# Nanobody substitutions at an interface with small nuclear ribonucleoprotein G

The starting design was a 117-residue nanobody (VHH) that sat against small nuclear ribonucleoprotein G through all three CDR loops and part of its framework. All structures and outcomes here were computed, and none was tested by experiment.

Target sequence: MAWLPVAEKAPLFPLSRLPRFMDKKLSLKLNGGRHVQGILRGFDPFMNLVIDECVEMATSGQQNNIGMVVIRGNSIIMLEALERV

Starting design: QVQLVESGGGLVQPGGSLRLSCAASRSIDSSYLVGWYRQAPGKERESVASHSFGGYIYYADSVKGRFTISRDNAKNTVYLQMNSLKPEDTAVYYCTTISLDAGGASWGQGTQVTVSS

Here is the predicted structure of the unmutated complex.
Amino acid sequence: MAWLPVAEKAPLFPLSRLPRFMDKKLSLKLNGGRHVQGILRGFDPFMNLVIDECVEMATSGQQNNIGMVVIRGNSIIMLEALERV
Amino acid sequence: QVQLVESGGGLVQPGGSLRLSCAASRSIDSSYLVGWYRQAPGKERESVASHSFGGYIYYADSVKGRFTISRDNAKNTVYLQMNSLKPEDTAVYYCTTISLDAGGASWGQGTQVTVSS
Repeated sequence: MAWLPVAEKAPLFPLSRLPRFMDKKLSLKLNGGRHVQGILRGFDPFMNLVIDECVEMATSGQQNNIGMVVIRGNSIIMLEALERV
Repeated sequence: QVQLVESGGGLVQPGGSLRLSCAASRSIDSSYLVGWYRQAPGKERESVASHSFGGYIYYADSVKGRFTISRDNAKNTVYLQMNSLKPEDTAVYYCTTISLDAGGASWGQGTQVTVSS
């Protein structure tokens, strides 16, 4: 069986797909050119996400560990699974 | 800032049970994810269970079927029922919460669980 990473524009992302990303490492492109990666631990109907082990990928290449955070749904431009779903 | 206090840890034989409680210093409602993490000596802290906003529940594979997370919002308390305990469950267990309005998670000081004969 083969699969590919899923990258989708967040405003068009169906909420029904989120449960399958639970416990999976995600890559998120956010407003303002910000990029984070982490493990999906929770979500709500508005696509607010709790991301665990969150690392912000600075444009310098530096990775900043920011721990467990909430990513607001309206800040998400792109969402991609980095693991098999 | 929410302050969290865990309780209910202790020494238990393999196969035994414990119920951990986490009391929050202020109201926690459905806008909070609540969770349990654990850290064994020499290991990194790992997620054990969480109860997310929207009602979604996560368990680590190592505890599925043995541990149950629950919450009582009226009492501002989160529980972790741990059954069929194994020596590898030995760790300090931490309660955590995070809200949509918070910049980051709040953590308790932890409660020791030791599973040993």

Residues are numbered sequentially along each chain, without an antibody numbering scheme. In CDR1, Leu33 packed against the target's Arg41 and Val50. In CDR2, Phe53 lay on target Phe43 and Val50, Tyr56 on Phe43, and Tyr58 on Asp23 and Arg41. In CDR3, Ile98 met the target's Val50, Met68, Val69 and Val70, while Leu100 touched Asn48 and made a backbone hydrogen bond to Arg72. Framework Tyr37 rested on target Asp52 and Met68 and hydrogen-bonded to the aspartate.

Each trial was built on, and compared with, the best design so far, called the template.

## 1. F53T

For the F53T variant, the predicted strength of binding shrank. Phe53 in CDR2 had covered the target's Phe43 and Val50, whereas the variant had no reliable pose. Threonine is short and partly polar, and probably could not replace a phenyl ring on these nonpolar side chains. Phe53 was kept.

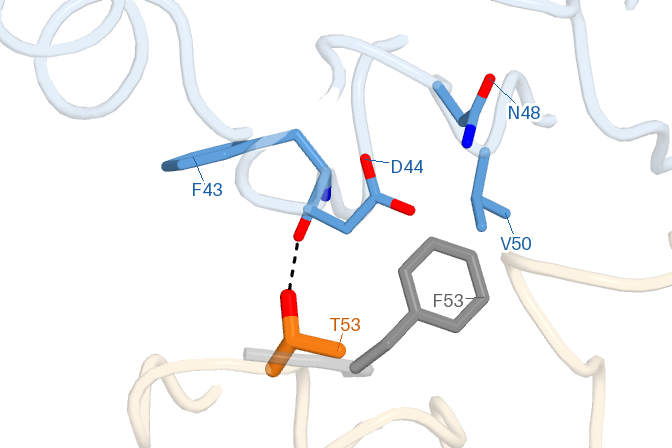
F53T near target Phe43, Asp44, Asn48 and Val50, with the old side chain in gray, the new one in orange and the target's residues in blue. Only one of the repeated predictions is pictured each time, with dashes for its possible hydrogen bonds; the text counts only contacts that most of the models share.

## 2. Y56P

With Y56P, the interface was predicted to bind worse. The CDR2 tyrosine had packed against the target's Phe43, and the proline variant could not be placed with confidence. Proline both removes the aromatic ring and restricts the backbone, and either effect may have been responsible. The template was unchanged.

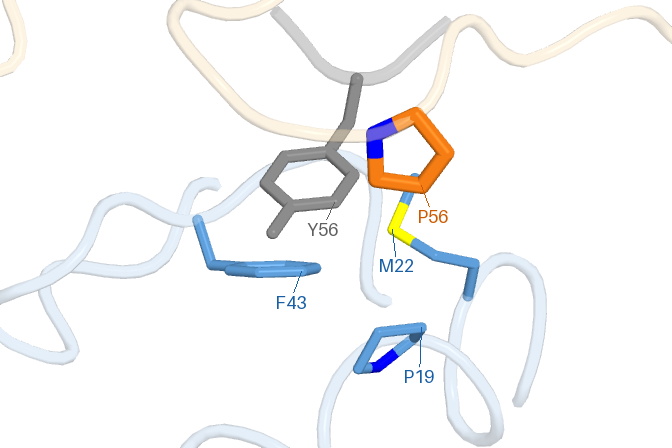
Y56P, with the variant laid onto the earlier design's pose, near target Pro19, Met22 and Phe43.

## 3. I98L

The binder was modified through I98L, and its predicted affinity fell sharply. Ile98 in CDR3 had sat among the target's Val50, Met68, Val69 and Val70, but no dependable pose emerged with leucine. The two residues are equal in size and similarly hydrophobic, so shape was the likely cause: isoleucine branches at the β-carbon, and leucine one atom farther out. Ile98 stayed.

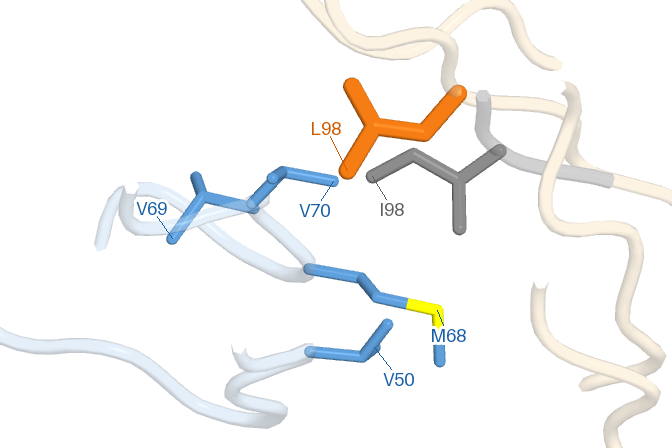
I98L beside target Val50, Met68, Val69 and Val70.

## 4. L33F+A105G

For the L33F+A105G variant, the computed strength of binding grew. Phe33 in CDR1 kept the leucine's contacts with target Arg41 and Val50 and also reached Gly42. Position 105 in CDR3 only grazed target Met68, as either alanine or glycine. Elsewhere, the binder's Tyr37 left Asp52 and Met68, losing its hydrogen bond, and settled against Arg41. Binder Phe53 gained contact with Val70, and Tyr58 with Met22.

A flat ring can lie close to the backbone that a glycine leaves exposed, which made Phe33 a plausible contributor, although neither substitution was tested alone. The pair was carried forward as the new template.

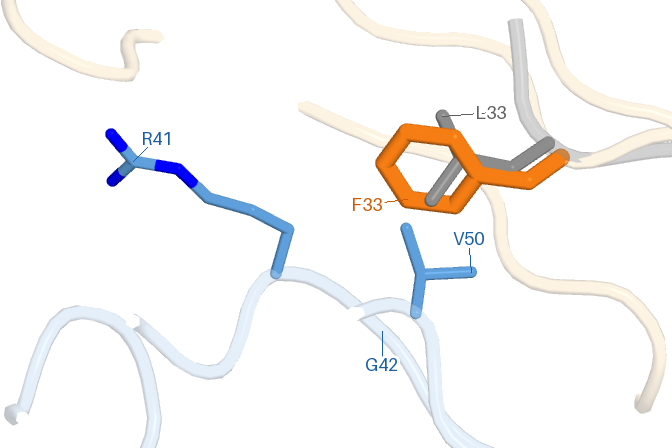
L33F against target Arg41, Gly42 and Val50.

## 5. F33N

With F33N, the interface was predicted to bind much worse. Asn33 retained target Val50 but lost Arg41 and Gly42, and the pose shifted. The binder's Tyr37 and Ser47 gained hydrogen bonds to target Asp52, but Ser52 lost its bond to the Phe43 backbone, Tyr37 left Arg41, and Tyr58 left Met22. The small polar amide apparently covered too little of the target strand, and the new hydrogen bonds did not compensate. Phe33 was retained.

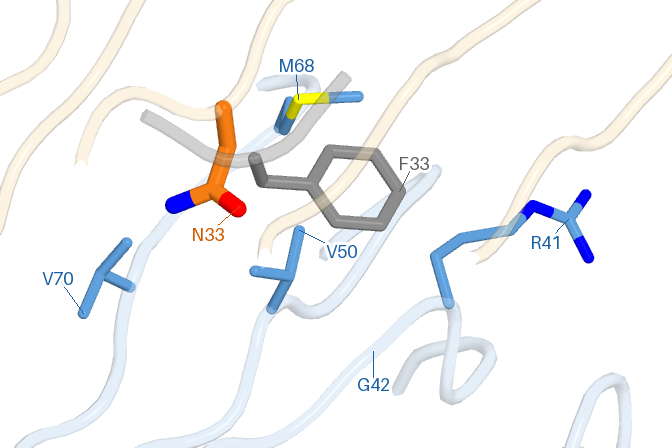
F33N with target Arg41, Gly42, Val50, Met68 and Val70.

## 6. F33Y+I98V

Under F33Y+I98V, the binder's predicted affinity held about steady. Tyr33 touched the same target residues as phenylalanine: Arg41, Gly42 and Val50. The shorter Val98 kept Met68 and Val70 but gave up Val50 and Val69. Meanwhile the binder's Tyr37 and Thr96 came to rest on target Met68, and Gly105 formed a backbone-to-backbone hydrogen bond with it.

These gains may have offset the lost packing. Valine also shares isoleucine's β-branch, which could explain why it was tolerated in this pair when leucine alone had not been. The template remained in place.

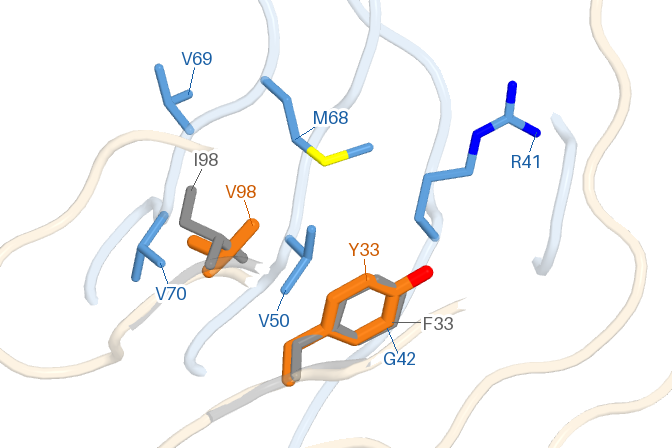
I98V and F33Y with target Arg41, Gly42, Val50, Met68, Val69 and Val70.

## 7. Y56F+I98W

For the Y56F+I98W variant, the predicted strength of binding dropped steeply. In the template, Tyr56 lay against target Pro19, Met22 and Phe43, and Ile98 occupied the patch around Val50 and Val70. The variant yielded no trustworthy pose. Y56F removed only a hydroxyl, whereas I98W introduced a bulky double ring, so crowding at position 98 seemed the likelier, though unproven, cause. Neither substitution was kept.

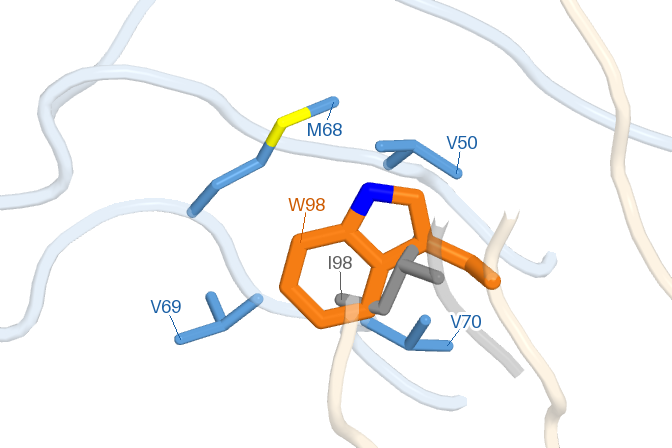
I98W beside target Val50, Met68, Val69 and Val70.

## 8. I98L+S99T

With I98L+S99T, the modelled interface bound far worse. Ser99 in CDR3 had only brushed target Val70, next to the extensive packing of Ile98, and the variant's placement was uncertain. Leucine alone had caused a similar decline in the starting design, so it may have been sufficient here. Threonine provided no rescue, but its own effect was unresolved. The pair was discarded.

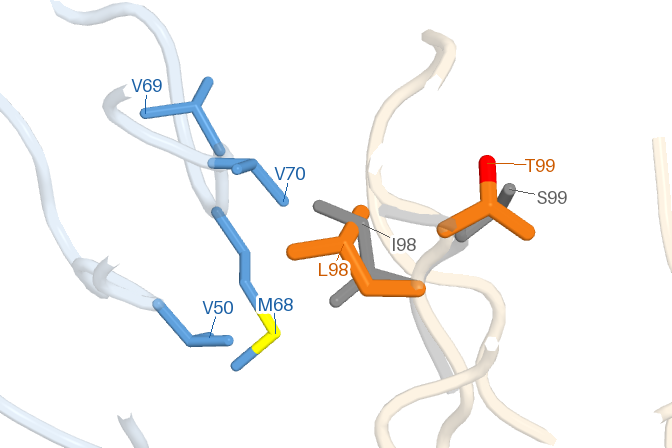
I98L and S99T with target Val50, Met68, Val69 and Val70.

## 9. F53M+I98F

The binder was altered through F53M+I98F, and its expected affinity fell sharply. Phe53 had packed on target Asp44, Val50 and Val70, sharing both valines with Ile98. No convincing pose was found for the variant. Exchanging a rigid ring for flexible methionine, and a compact branch for a ring, preserved hydrophobicity but probably spoiled the fit. The two effects could not be separated, and the template stood.

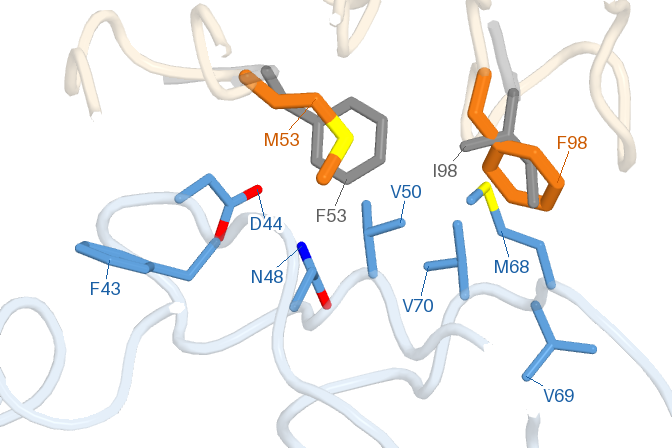
I98F and F53M with target Phe43, Asp44, Asn48, Val50, Met68, Val69 and Val70.

## 10. Y58P

For the Y58P variant, the predicted strength of binding increased. Tyr58 in CDR2 had touched target Met22 and Asp23 and hydrogen-bonded to the latter, while Pro58 made no consistent contact. Elsewhere, the binder's Thr96 gained packing on target Met68, and framework Trp107 formed a hydrogen bond to Asp52.

The contacts at position 58 did not explain the improvement. Removing the large side chain, or stiffening the backbone, may have let the nanobody settle more favorably. This variant became the template.

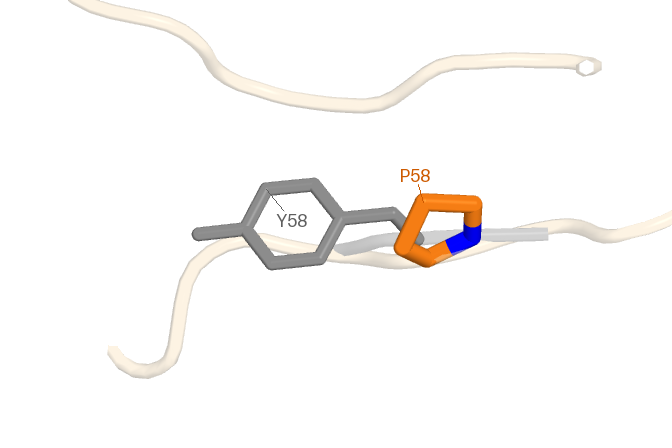
Y58P, with the old binder laid onto the new pose and no target residue close enough to be drawn.

## 11. T96N

With T96N, the interface was predicted to bind better. At the base of CDR3, Asn96 packed on target Met68 as threonine had. The new interaction lay farther along the loop, where the binder's Asp101 formed a salt bridge with target Arg72. Asparagine is small and lacks threonine's β-branch, so it may have permitted a loop conformation that brought these opposite charges together. T96N joined the template.

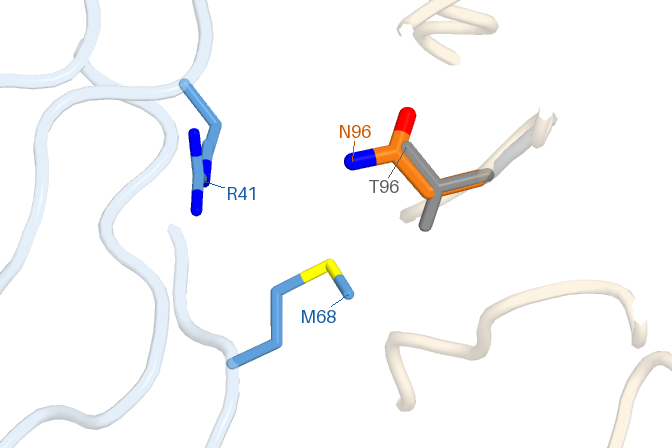
T96N near target Arg41 and Met68.

## 12. L100P+G105D

When the binder was modified through L100P+G105D, its computed affinity fell markedly. Leu100 had rested on target Asn48 and Arg72, Gly105 had lightly touched Met68, and the variant had no reliable pose. Proline could have distorted CDR3 beside the Asp101 salt bridge, while aspartate would have placed a charge near a nonpolar methionine. Either was a possible cause, and both substitutions were dropped.

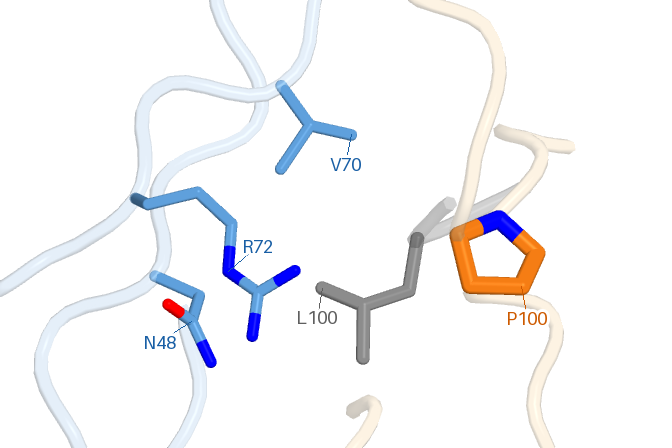
L100P, with the variant laid onto the earlier design's pose, near target Asn48, Val70 and Arg72.

## 13. N96W

For the N96W variant, the predicted strength of binding shrank greatly. Trp96 extended beyond target Met68 to Arg41 and Val50, and the pose moved. The binder's Phe33 slid from Gly42 onto Phe43, Asp44 and Asn48, while Tyr37 lost both its packing on Arg41 and its hydrogen bond to that residue's backbone. The large indole seemed to win its extra contacts by displacing better ones. Asn96 was kept.

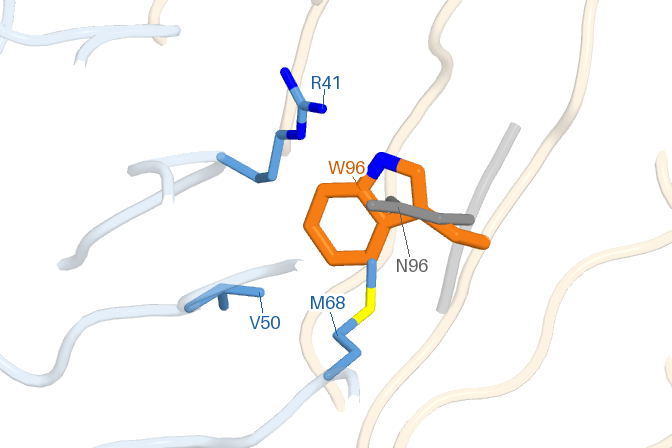
N96W against target Arg41, Val50 and Met68.

## 14. N96V+G105A

With N96V+G105A, the interface was expected to bind much worse. Val96 still touched target Met68, and Ala105 packed against it more fully than glycine had. The pose shifted, bringing the binder's Phe33 and Tyr37 onto Met68 too. As in the previous trial, Phe33 lost Gly42 and Tyr37 lost its hold on Arg41. Added nonpolar surface near Met68 may have drawn the binder away from that strand, though neither substitution could be singled out. The template did not change.

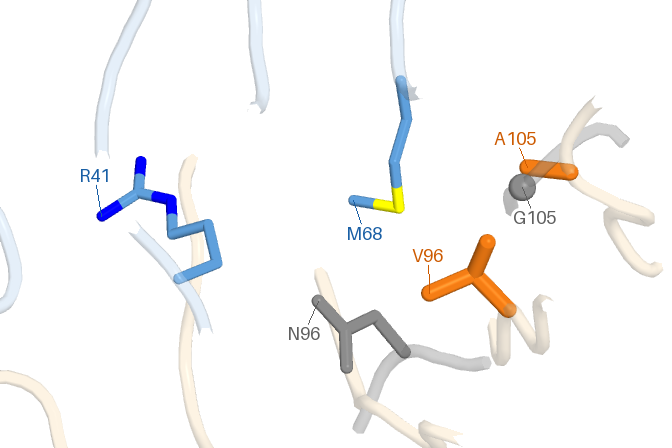
N96V and G105A near target Arg41 and Met68.

## 15. S52N

The S52N substitution lowered the binder's predicted affinity. In CDR2, both Ser52 and Asn52 hydrogen-bonded to the backbone of target Phe43, so the contacts left the decline unexplained. The longer amide may have fitted less comfortably so close to the target's main chain. Serine was retained.

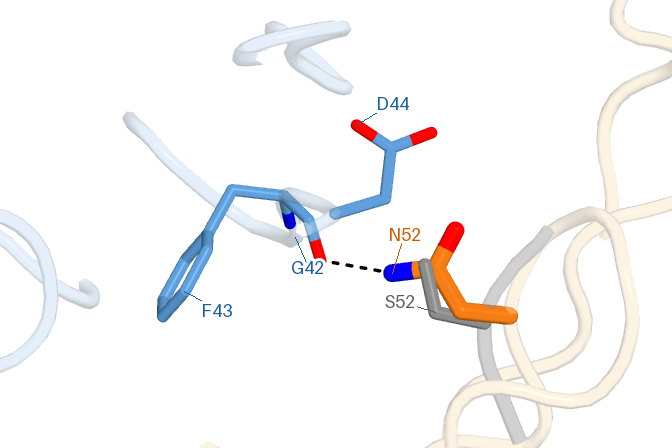
S52N beside target Gly42, Phe43 and Asp44.

## 16. F33Y+S106G

For the F33Y+S106G variant, the modelled strength of binding decreased sharply. Tyr33 preserved the packing on target Gly42 and Val50 and added a hydrogen bond to the Arg41 backbone. Gly106 in CDR3 lost serine's faint contact with Met68, and the neighboring Trp107 lost its packing on target Arg41 and its hydrogen bond to Asp52.

Tyrosine had been tolerated in trial 6, albeit alongside I98V on an earlier template. A further glycine might have loosened the backbone that positioned Trp107, but this was not isolated. Neither substitution was adopted.

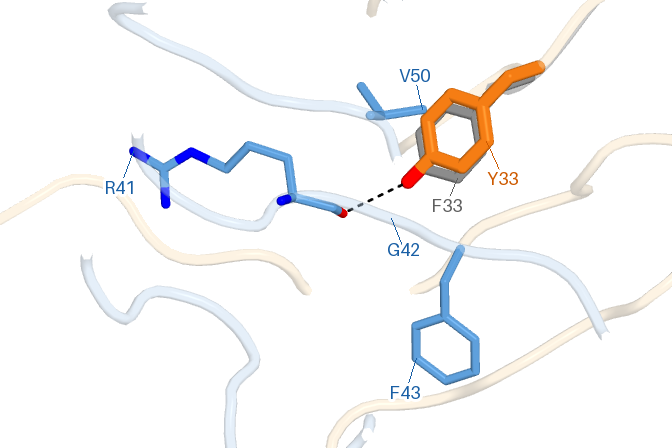
F33Y with target Arg41, Gly42, Phe43 and Val50.

## The final design

The best design came from trial 11 and carried L33F+Y58P+T96N+A105G. It had a confidently modelled interface and was predicted to bind far better than the starting design.

Final sequence: QVQLVESGGGLVQPGGSLRLSCAASRSIDSSYFVGWYRQAPGKERESVASHSFGGYIPYADSVKGRFTISRDNAKNTVYLQMNSLKPEDTAVYYCNTISLDAGGGSWGQGTQVTVSS

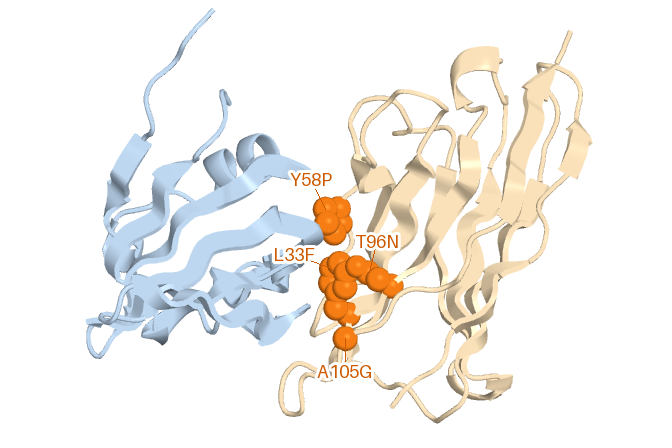
The whole final complex, with the target in pale blue, the binder in pale orange and the side chains that differ from the start as orange spheres.

## What the target wants from a binder

The predictions favored close-fitting cover of the target's hydrophobic strand residues Val50, Met68, Val69 and Val70. Binder position 98 was best served by a β-branched aliphatic side chain, with isoleucine giving fuller coverage than valine. Aromatic rings were favored around it: Phe33 over target Gly42 and Val50, Phe53 over Asp44, Asn48, Val50 and Val70, and Tyr56 over Phe43, Asp44 and Pro45.

Polar contacts completed the modelled interface. The binder's Ser52 bonded to the target's Phe43 backbone, and Asp101 paired with Arg72, on which Leu100 also packed. The framework contributed hydrogen bonds from Tyr37 and Arg45 to target Arg41, from Ser47 to Asp23, and from Trp107 to Asp52. Near target Met68, the favored design had a small polar asparagine at 96 and glycine at 105, while position 58 needed no steady contact.

The predictions argued against leucine at binder position 98, threonine at 53, proline at 56, asparagine at 33 or 52, and tryptophan at 96. Aromatic residues at 98, proline at 100 and glycine at 106 also appeared unfavorable, but were tested only in pairs. Extra contacts were not favored when they came at the cost of the binder's hold on target Arg41 and Gly42.